A glutamine on a strand of the target offered the nanobody's backbone a hydrogen-bonding partner amid valines and an alanine. The target was a DUF4156 domain-containing protein from Roseobacteraceae.

Target sequence: MKLAVAGVVALGVLAGCTDSQNRIAFDGQYFRTKVSKVDKQRHVFTVRIRDVARSLDGAREAGRHAGVSYCVENYGSSKITWAVGPDTPPEELQIVDNTLVFQGVCPQL

Starting nanobody: EVQLVESGGGVVQPGGSLRLSCVASRIIISIHVMAWYRQTPGNQRDWLATIFVDGDTRYADSVKGRFTVSRDNAKNTVYLQMNSLRPEDTALYYCRDKLLGYWGQGTLVTVSS

In silico complex, binder last:
Amino acid sequence: MKLAVAGVVALGVLAGCTDSQNRIAFDGQYFRTKVSKVDKQRHVFTVRIRDVARSLDGAREAGRHAGVSYCVENYGSSKITWAVGPDTPPEELQIVDNTLVFQGVCPQL
Amino acid sequence: EVQLVESGGGVVQPGGSLRLSCVASRIIISIHVMAWYRQTPGNQRDWLATIFVDGDTRYADSVKGRFTVSRDNAKNTVYLQMNSLRPEDTALYYCRDKLLGYWGQGTLVTVSS
């Protein structure tokens, strides 16, 4: 009697460990991003985009996507005000140790 | 009603120095990206310097090596130290909270001989 075991195993594997197929390329490259909360009351967050040297244009769009995803997921809106963000002129960007850093605020609903 | 109040402007001779201050109220500058700009008559505001949350700084090429941005989080104040001033540095100088988009009213710097 083997039939019931196969169904249970498949569900367990899909629930936690396999979300990597949602990765999105930007300018043909993949970037690791981390979004961190700075101030809950003002909805302030930072985005850190690693491996910027792969493509600055790609890293900018990866950071845009990460910020938008964060604000939609936590506050229900993609309308971000960026202090330093994907459309900031290159000379005004913060790049440290091959990591690009953005700061923005998610809108209130 | 965030307020940014610049001070320290004035008249100096070429080669002189000035320190501008920007006192902020109703924001905590330690978690905001802050910047300095200047404007000459008939032109748009020009970016000069940015200070980031972690204390890192960036400068426009026109002022690099002569101007220094810094802050004192305890006083909620951003500074612009301006050295080796030139007549072309004559402008109205603005502090900006880049996170929320607020501007100060500006402080006038005149460099003339």
């Amino acid at each position: 009697m083997k039939l019931a075991v196969a169904g249970v195993v498949a569900l367990g594997v899909l629930a936690g460990c396999t979300d990597s197929q949602n990765r999105i390329a930007f300018d043909g490259q993949y970037f690791r991003t981390k979004v961190s909360k700075v101030d809950k009351q003002r909805h302030v967050f930072t985005v850190r985009i690693r491996d910027v040297a792969r493509s600055l244009d790609g890293a900018r769009e990866a950071g845009r996507h990460a910020g938008v995803s964060y604000c939609v997921e936590n506050y229900g809106s993609s309308k971000i005000t960026w202090a330093v963000g994907p459309d900031t002129p290159p000379e005004e960007l913060q790049i440290v140790d091959n990591t690009l850093v953005f700061q923005g605020v998610c809108p209130q609903l | 009603e965030v307020q940014l109040v610049e001070s320290g402007g004035g008249v100096v001779q070429p080669g002189g120095s000035l320190r501008l201050s920007c006192v902020a109220s109703r924001i905590i500058i330690s978690i905001h990206v802050m910047a300095w700009y200047r404007q000459t008559p008939g032109n748009q505001r020009d970016w000069l310097a940015t200070i980031f949350v972690d204390g890192d700084t960036r400068y426009a090429d026109s002022v690099k090596g002569r101007f220094t941005v810094s802050r004192d989080n305890a006083k909620n104040t951003v500074y612009l130290q301006m050295n080796s001033l030139r007549p072309e540095d004559t402008a109205l100088y603005y502090c900006r909270d880049k996170l929320l988009g607020y501007w100060g009213q500006g402080t006038l710097v005149t460099v003339s001989s």

All structures and effects on binding were computed by a predictive model, not measured. Numbering ran sequentially along each chain, not by an antibody scheme.

The glutamine, target Q103, bonded to the backbone of binder I31 and V33 in CDR1. Nearby, binder CDR2 faced target Q94, while framework W47 and CDR3 reached target E92. Each mutant was made from the best design so far, called the template, and compared with it.

## Mutant 1

Under I31G+F52R, predicted affinity fell sharply, and no reliable pose emerged. Binder I31 had packed against target V38 and D39, and F52 against target V84 and Q94. Glycine removed one hydrophobic side chain while arginine put a charge beside a valine, and either could have been costly.

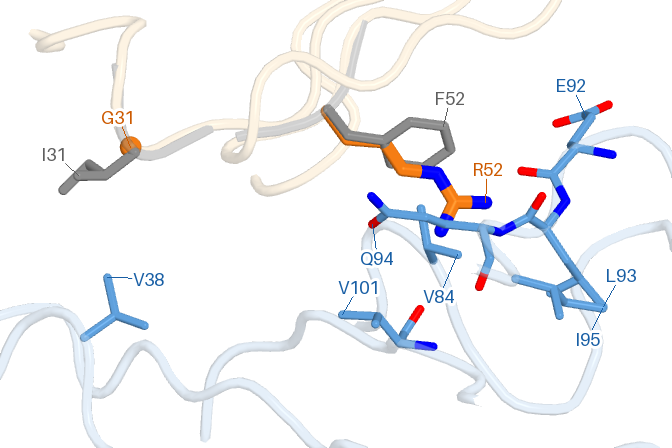
I31G+F52R on the template's pose near target V38, V84 and Q94, with old side chains gray, new ones orange and target residues blue. Dashes in these pictures mark polar contacts in a single prediction; some don't hold up in repeat predictions, and the text doesn't count them.

## Mutant 2

I27E+F52T showed a large loss in computed affinity and could not be placed confidently. Binder I27 had only grazed target R42, so the likelier cause was threonine being too small to cover target V84 and Q94 as F52 had.

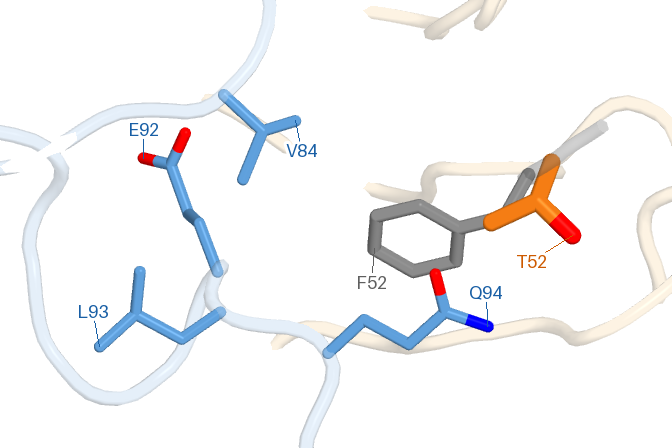
F52T on the template's pose, beside target V84 and Q94.

## Mutant 3

Placed in the template, V33S+K98F shifted predicted binding very unfavorably, leaving the pose uncertain. Binder V33 had rested on target A83, V84 and Q103, a largely nonpolar patch presumably ill suited to serine. Phenylalanine could not replace the salt bridge from binder K98 to target E92.

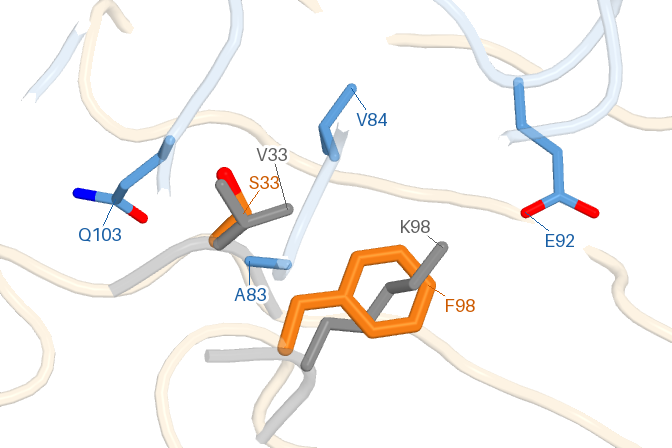
V33S+K98F on the template's pose, near target A83, V84, E92 and Q103.

## Mutant 4

With R26G+D54E+R58Y+K98Y, modelled affinity dropped steeply and no dependable pose remained. All four binder residues had made polar contacts: R26, through its backbone, with target R42; D54 with target Q94; R58 with the backbone of target L93 and I95; and K98 with target E92. Their contributions could not be separated.

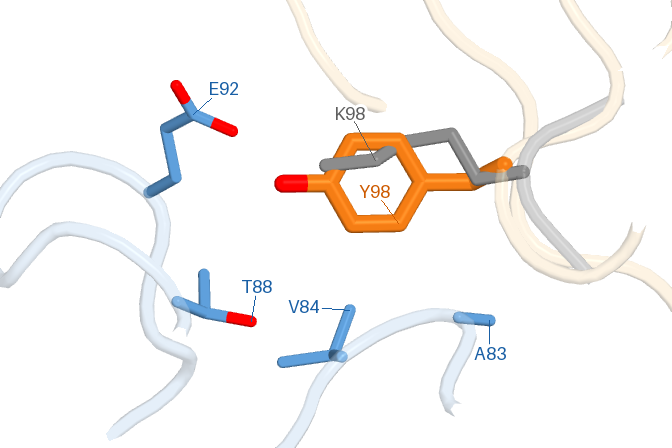
K98Y on the template's pose, near target A83 and E92.

## Mutant 5

V33F+R58Q brought a large predicted loss in affinity, with no trustworthy pose. Phenylalanine may have crowded the space between target A83, V84 and Q103, while glutamine may have been too short to reach the target backbone that binder R58 had bonded.

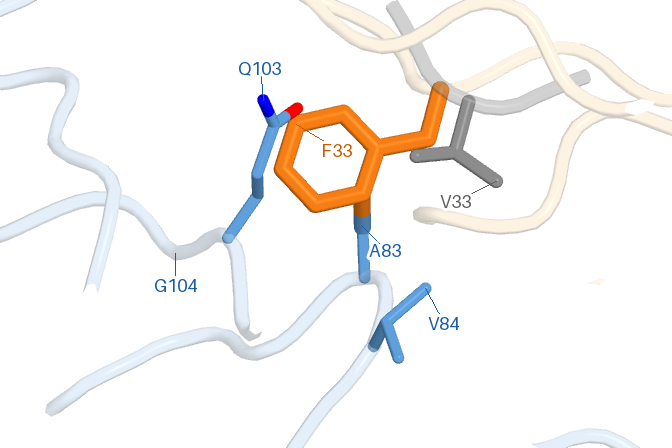
V33F beside target A83, V84 and Q103.

## Mutant 6

I28P+S30R shifted predicted binding favorably and became the template. Neither binder position had held a steady contact. P28 still made none, but R30 formed a salt bridge with an acidic loop residue, target D39. That pairing was the likely benefit, although proline might also have stiffened CDR1.

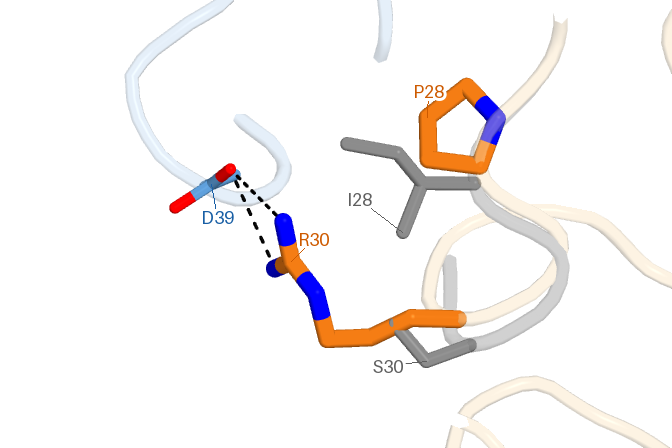
I28P+S30R with target D39.

## Mutant 7

Under L99A+L100N, computed affinity rose, and both edits were carried forward. Binder L99 had packed against target V44, A83 and Q103 to V105, whereas alanine only brushed that surface. Position 100 made no lasting contact either way, and binder I31 picked up target Q41. These contacts did not readily explain the gain.

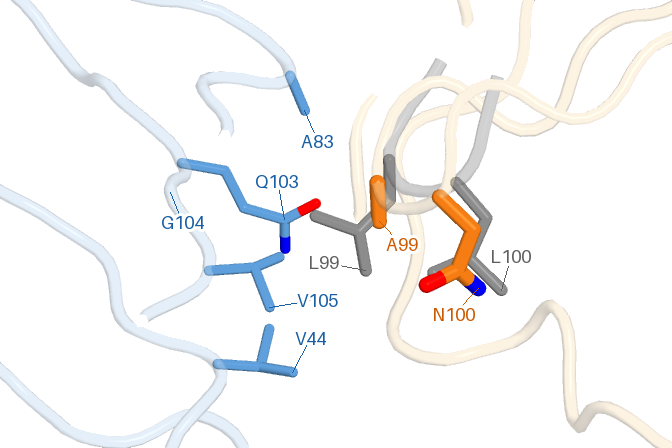
L99A+L100N near target V44, A83, Q103 and V105.

## Mutant 8

V33A+F52W gave a large loss in expected affinity and no convincing pose. Both binder positions had touched target V84, and both stayed hydrophobic. Size therefore seemed to matter, with alanine perhaps leaving a gap or tryptophan needing too much room.

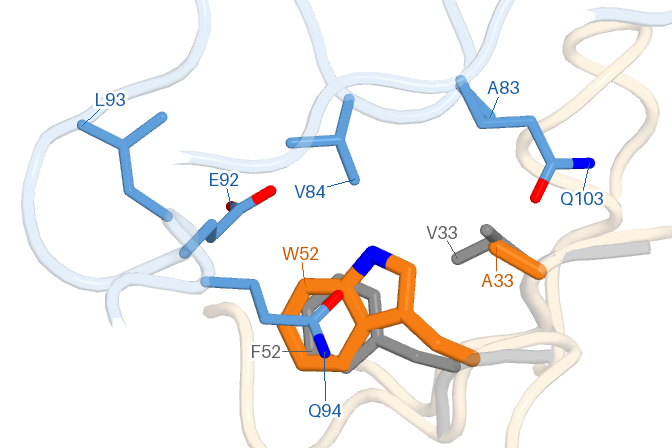
V33A+F52W around target A83, V84, Q94 and Q103.

## Mutant 9

In the template, I31G+V33Y+F52Y+D54H greatly weakened predicted binding, and the pose was unresolved. Glycine gave up binder I31's packing on target V38 and Q41, tyrosines added bulk around target V84, and histidine replaced a hydrogen-bond partner of target Q94. Any of these might have sufficed.

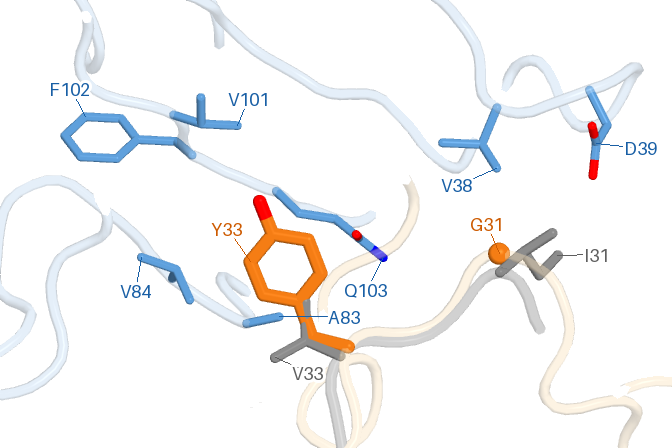
I31G and V33Y near target V38, V84 and Q103.

## Mutant 10

Under R30S+N100L, predicted affinity moved downward. Returning binder position 30 to serine removed the salt bridge to target D39, while position 100 again made no steady contact. Because P28 stayed, the result supported a role for the arginine, without excluding one for N100.

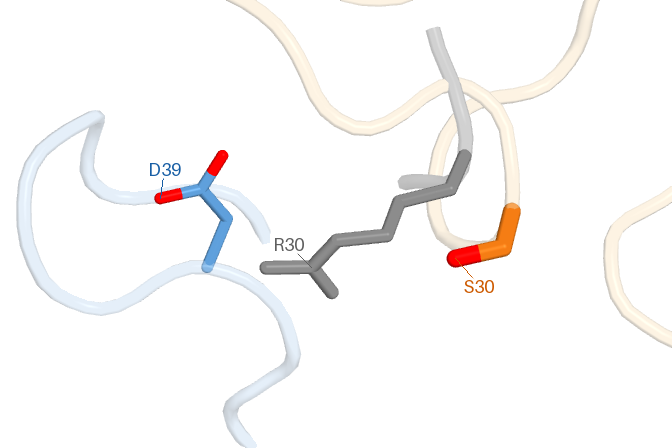
R30S beside target D39.

## Mutant 11

D54E+R58K produced a large loss in modelled affinity. Binder E54 kept the hydrogen bond to target Q94 and added a salt bridge to target R48. K58, however, lost arginine's bonds to the backbone of target L93 and I95. This suggested that positive charge alone could not substitute for the forked hydrogen-bonding tip of arginine.

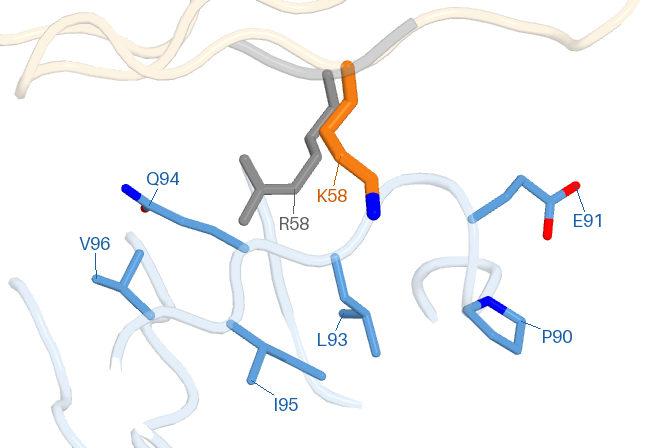
R58K near target P90, E91, L93 and I95.

## Mutant 12

I31V+F52L+R58L+K98D shifted computed binding strongly for the worse, and no pose was credible. Two hydrophobic binder side chains shrank, and leucine could not supply R58's hydrogen bonds. Aspartate also put a negative charge where K98 had paired with target E92, probably causing repulsion.

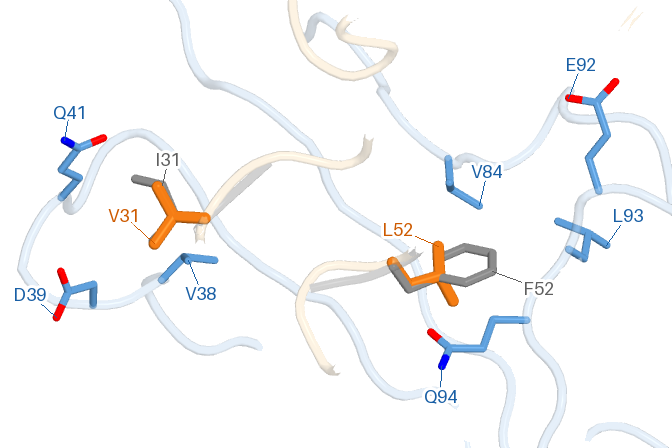
I31V and F52L on the template's pose, near target V38, V84 and Q94.

## Mutant 13

With I31L+F52Y+V53F+A99S, predicted affinity fell markedly. Binder L31 still packed on target V38, Y52 added a hydrogen bond to the backbone of target E92, F53 reached target T46 and Q103, and S99 remained marginal. Yet binder V33 lost its backbone bond to target Q103, which may have outweighed the additions.

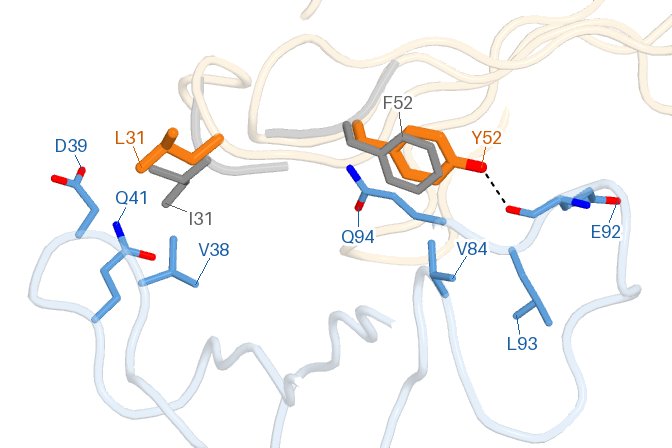
I31L and F52Y near target V38, V84, E92 and Q94.

## Mutant 14

P28D+D56N+A99L+N100L showed a large predicted loss in affinity. Binder D56 had hydrogen-bonded to target Q94, which asparagine merely skimmed, and R58 traded the backbone of target I95 for that of E91. Positions 28 and 100 made no steady contact. L99 regained its broad packing, again suggesting that more contact there need not help.

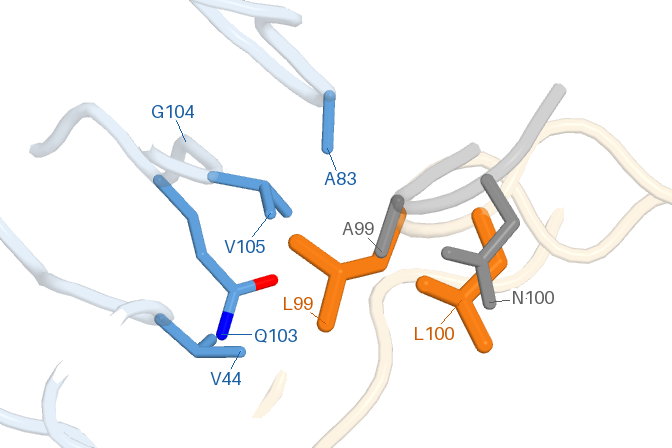
A99L+N100L near target V44, A83, Q103 and V105.

## Mutant 15

Placed in the template, I31M+H32Y+V53L+D56Y improved predicted binding, and all four edits were kept. Binder M31 spread across target V38, D39, Q41 and V44 while retaining its backbone bond to target Q103. Binder Y32 and L53, whose predecessors had only grazed that glutamine, packed on target V44 and V38 respectively. Y56 exchanged a hydrogen bond for packing on target Q94 and V96.

Elsewhere, binder V33 left target A83, and R58 moved from target I95 to E91. Fuller burial of the target's valines plausibly explained the gain, though no edit could be credited alone.

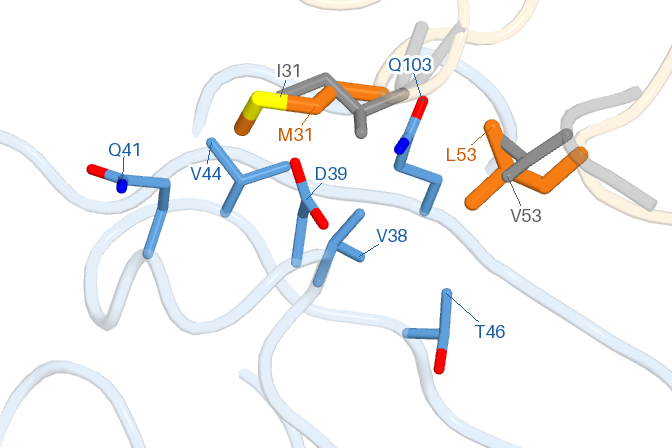
I31M and V53L near target V38, D39, Q41 and V44.

## Mutant 16

Under Y32R+F52P+L53F+R58G, computed affinity dropped heavily. The pose shifted, and binder R32, P52 and G58 made little or no contact. Binder M31 and V33 lost their backbone bonds to target Q103, and D54 left target Q94. Wider packing by F53 and a salt bridge from D54 to target R48 evidently did not compensate.

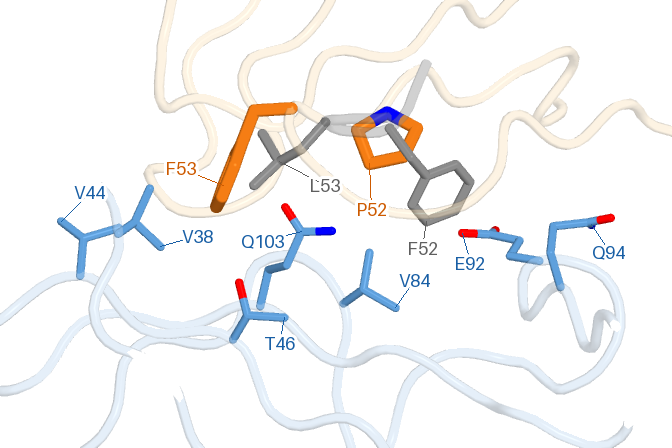
F52P and L53F near target V38, V44, V84 and Q103.

## Mutant 17

M31Y+Y32T gave a large loss in predicted affinity. Neither new residue packed on target V44, and binder Y31 also missed target Q41. Binder R30 lost its salt bridge and L53 its contact with target V38. A rigid ring may have followed this surface less well than flexible methionine, and threonine was probably too short.

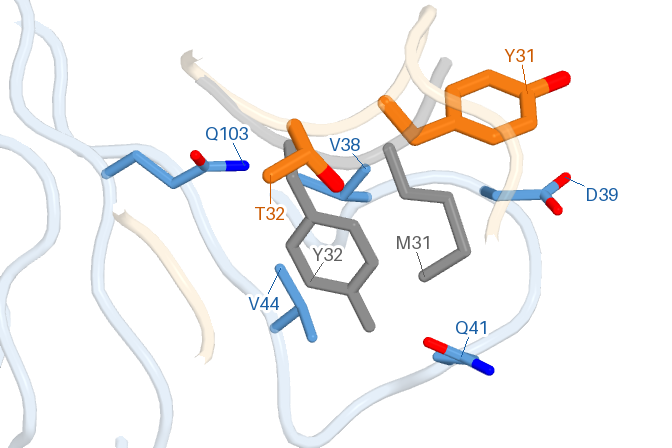
M31Y+Y32T near target V38, D39, Q41 and V44.

## Mutant 18

R30G+V33M+F52R+D54E shifted modelled binding very unfavorably, and the nanobody had no assured placement. Glycine removed the partner of target D39, both binder residues packing on target V84 were replaced, and the side chain bonding target Q94 grew longer. No single cause stood out.

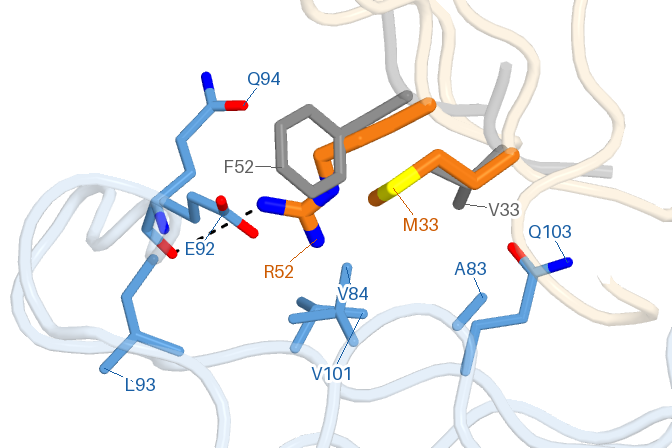
V33M and F52R near target V84, Q94 and Q103.

## Mutant 19

Under L53V+Y56D+A99L+N100L, predicted affinity declined steeply. These reversions gave up binder L53's packing on target V38 and Y56's on target V96. Binder L99 again covered target V44, and L100 reached target R42, but M31 lost target Q41 and V44, and R30 lost its salt bridge. The leucines may have displaced CDR1, despite its new hydrogen bonds to target D39 and R42.

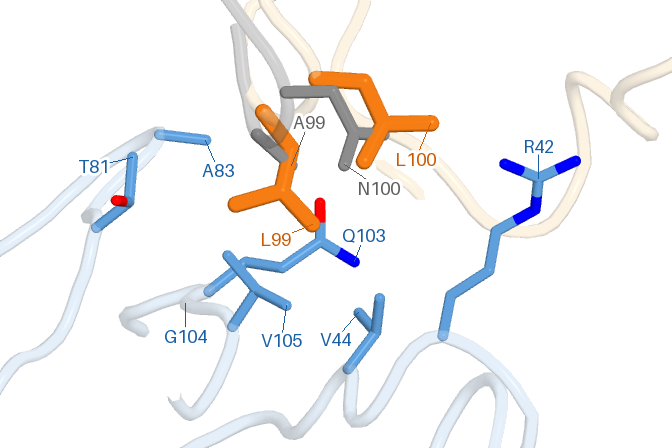
A99L+N100L near target R42, V44, A83 and Q103.

## What the target favored

Mutant 15 was the best overall, with a confidently modelled interface and far better predicted binding than the start. It carried I28P+S30R+I31M+H32Y+V53L+D56Y+L99A+L100N.

Final sequence: EVQLVESGGGVVQPGGSLRLSCVASRIPIRMYVMAWYRQTPGNQRDWLATIFLDGYTRYADSVKGRFTVSRDNAKNTVYLQMNSLRPEDTALYYCRDKANGYWGQGTLVTVSS

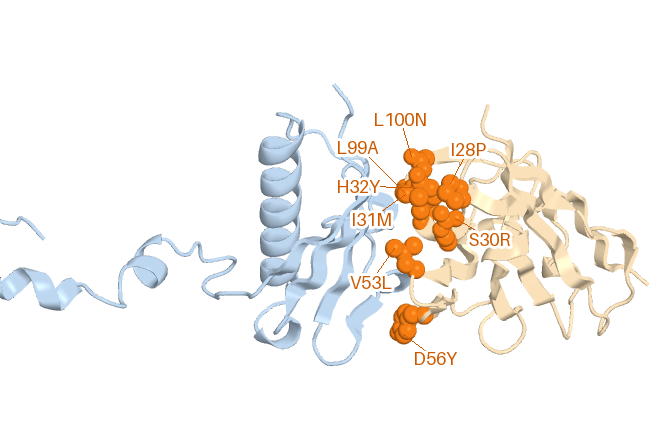
The final complex, with the target pale blue, the binder pale orange and side chains differing from the start as orange spheres.

Because edits always came in groups, preferences at single positions remained inferences. The predictions favored a core of compact, nonpolar binder V33 and aromatic F52 against target V84, with the backbone of binder residues 31 and 33 bonded to target Q103. Around it, they favored binder D54 accepting a hydrogen bond from target Q94, R58 donating to the backbone near target L93, and the positive R30 and K98 opposite target D39 and E92. Binder W47, on target E91 and E92, was never varied.

The target's V38, V44 and V96 were best covered by flexible M31, aliphatic L53 and aromatic Y32 and Y56, accompanied by a small A99 and polar N100. The predictions argued against replacing binder V33, F52 or R58, even with similar residues, against removing the salt bridges or restoring the CDR3 leucines, and against adding contacts at the expense of the backbone bonds to target Q103.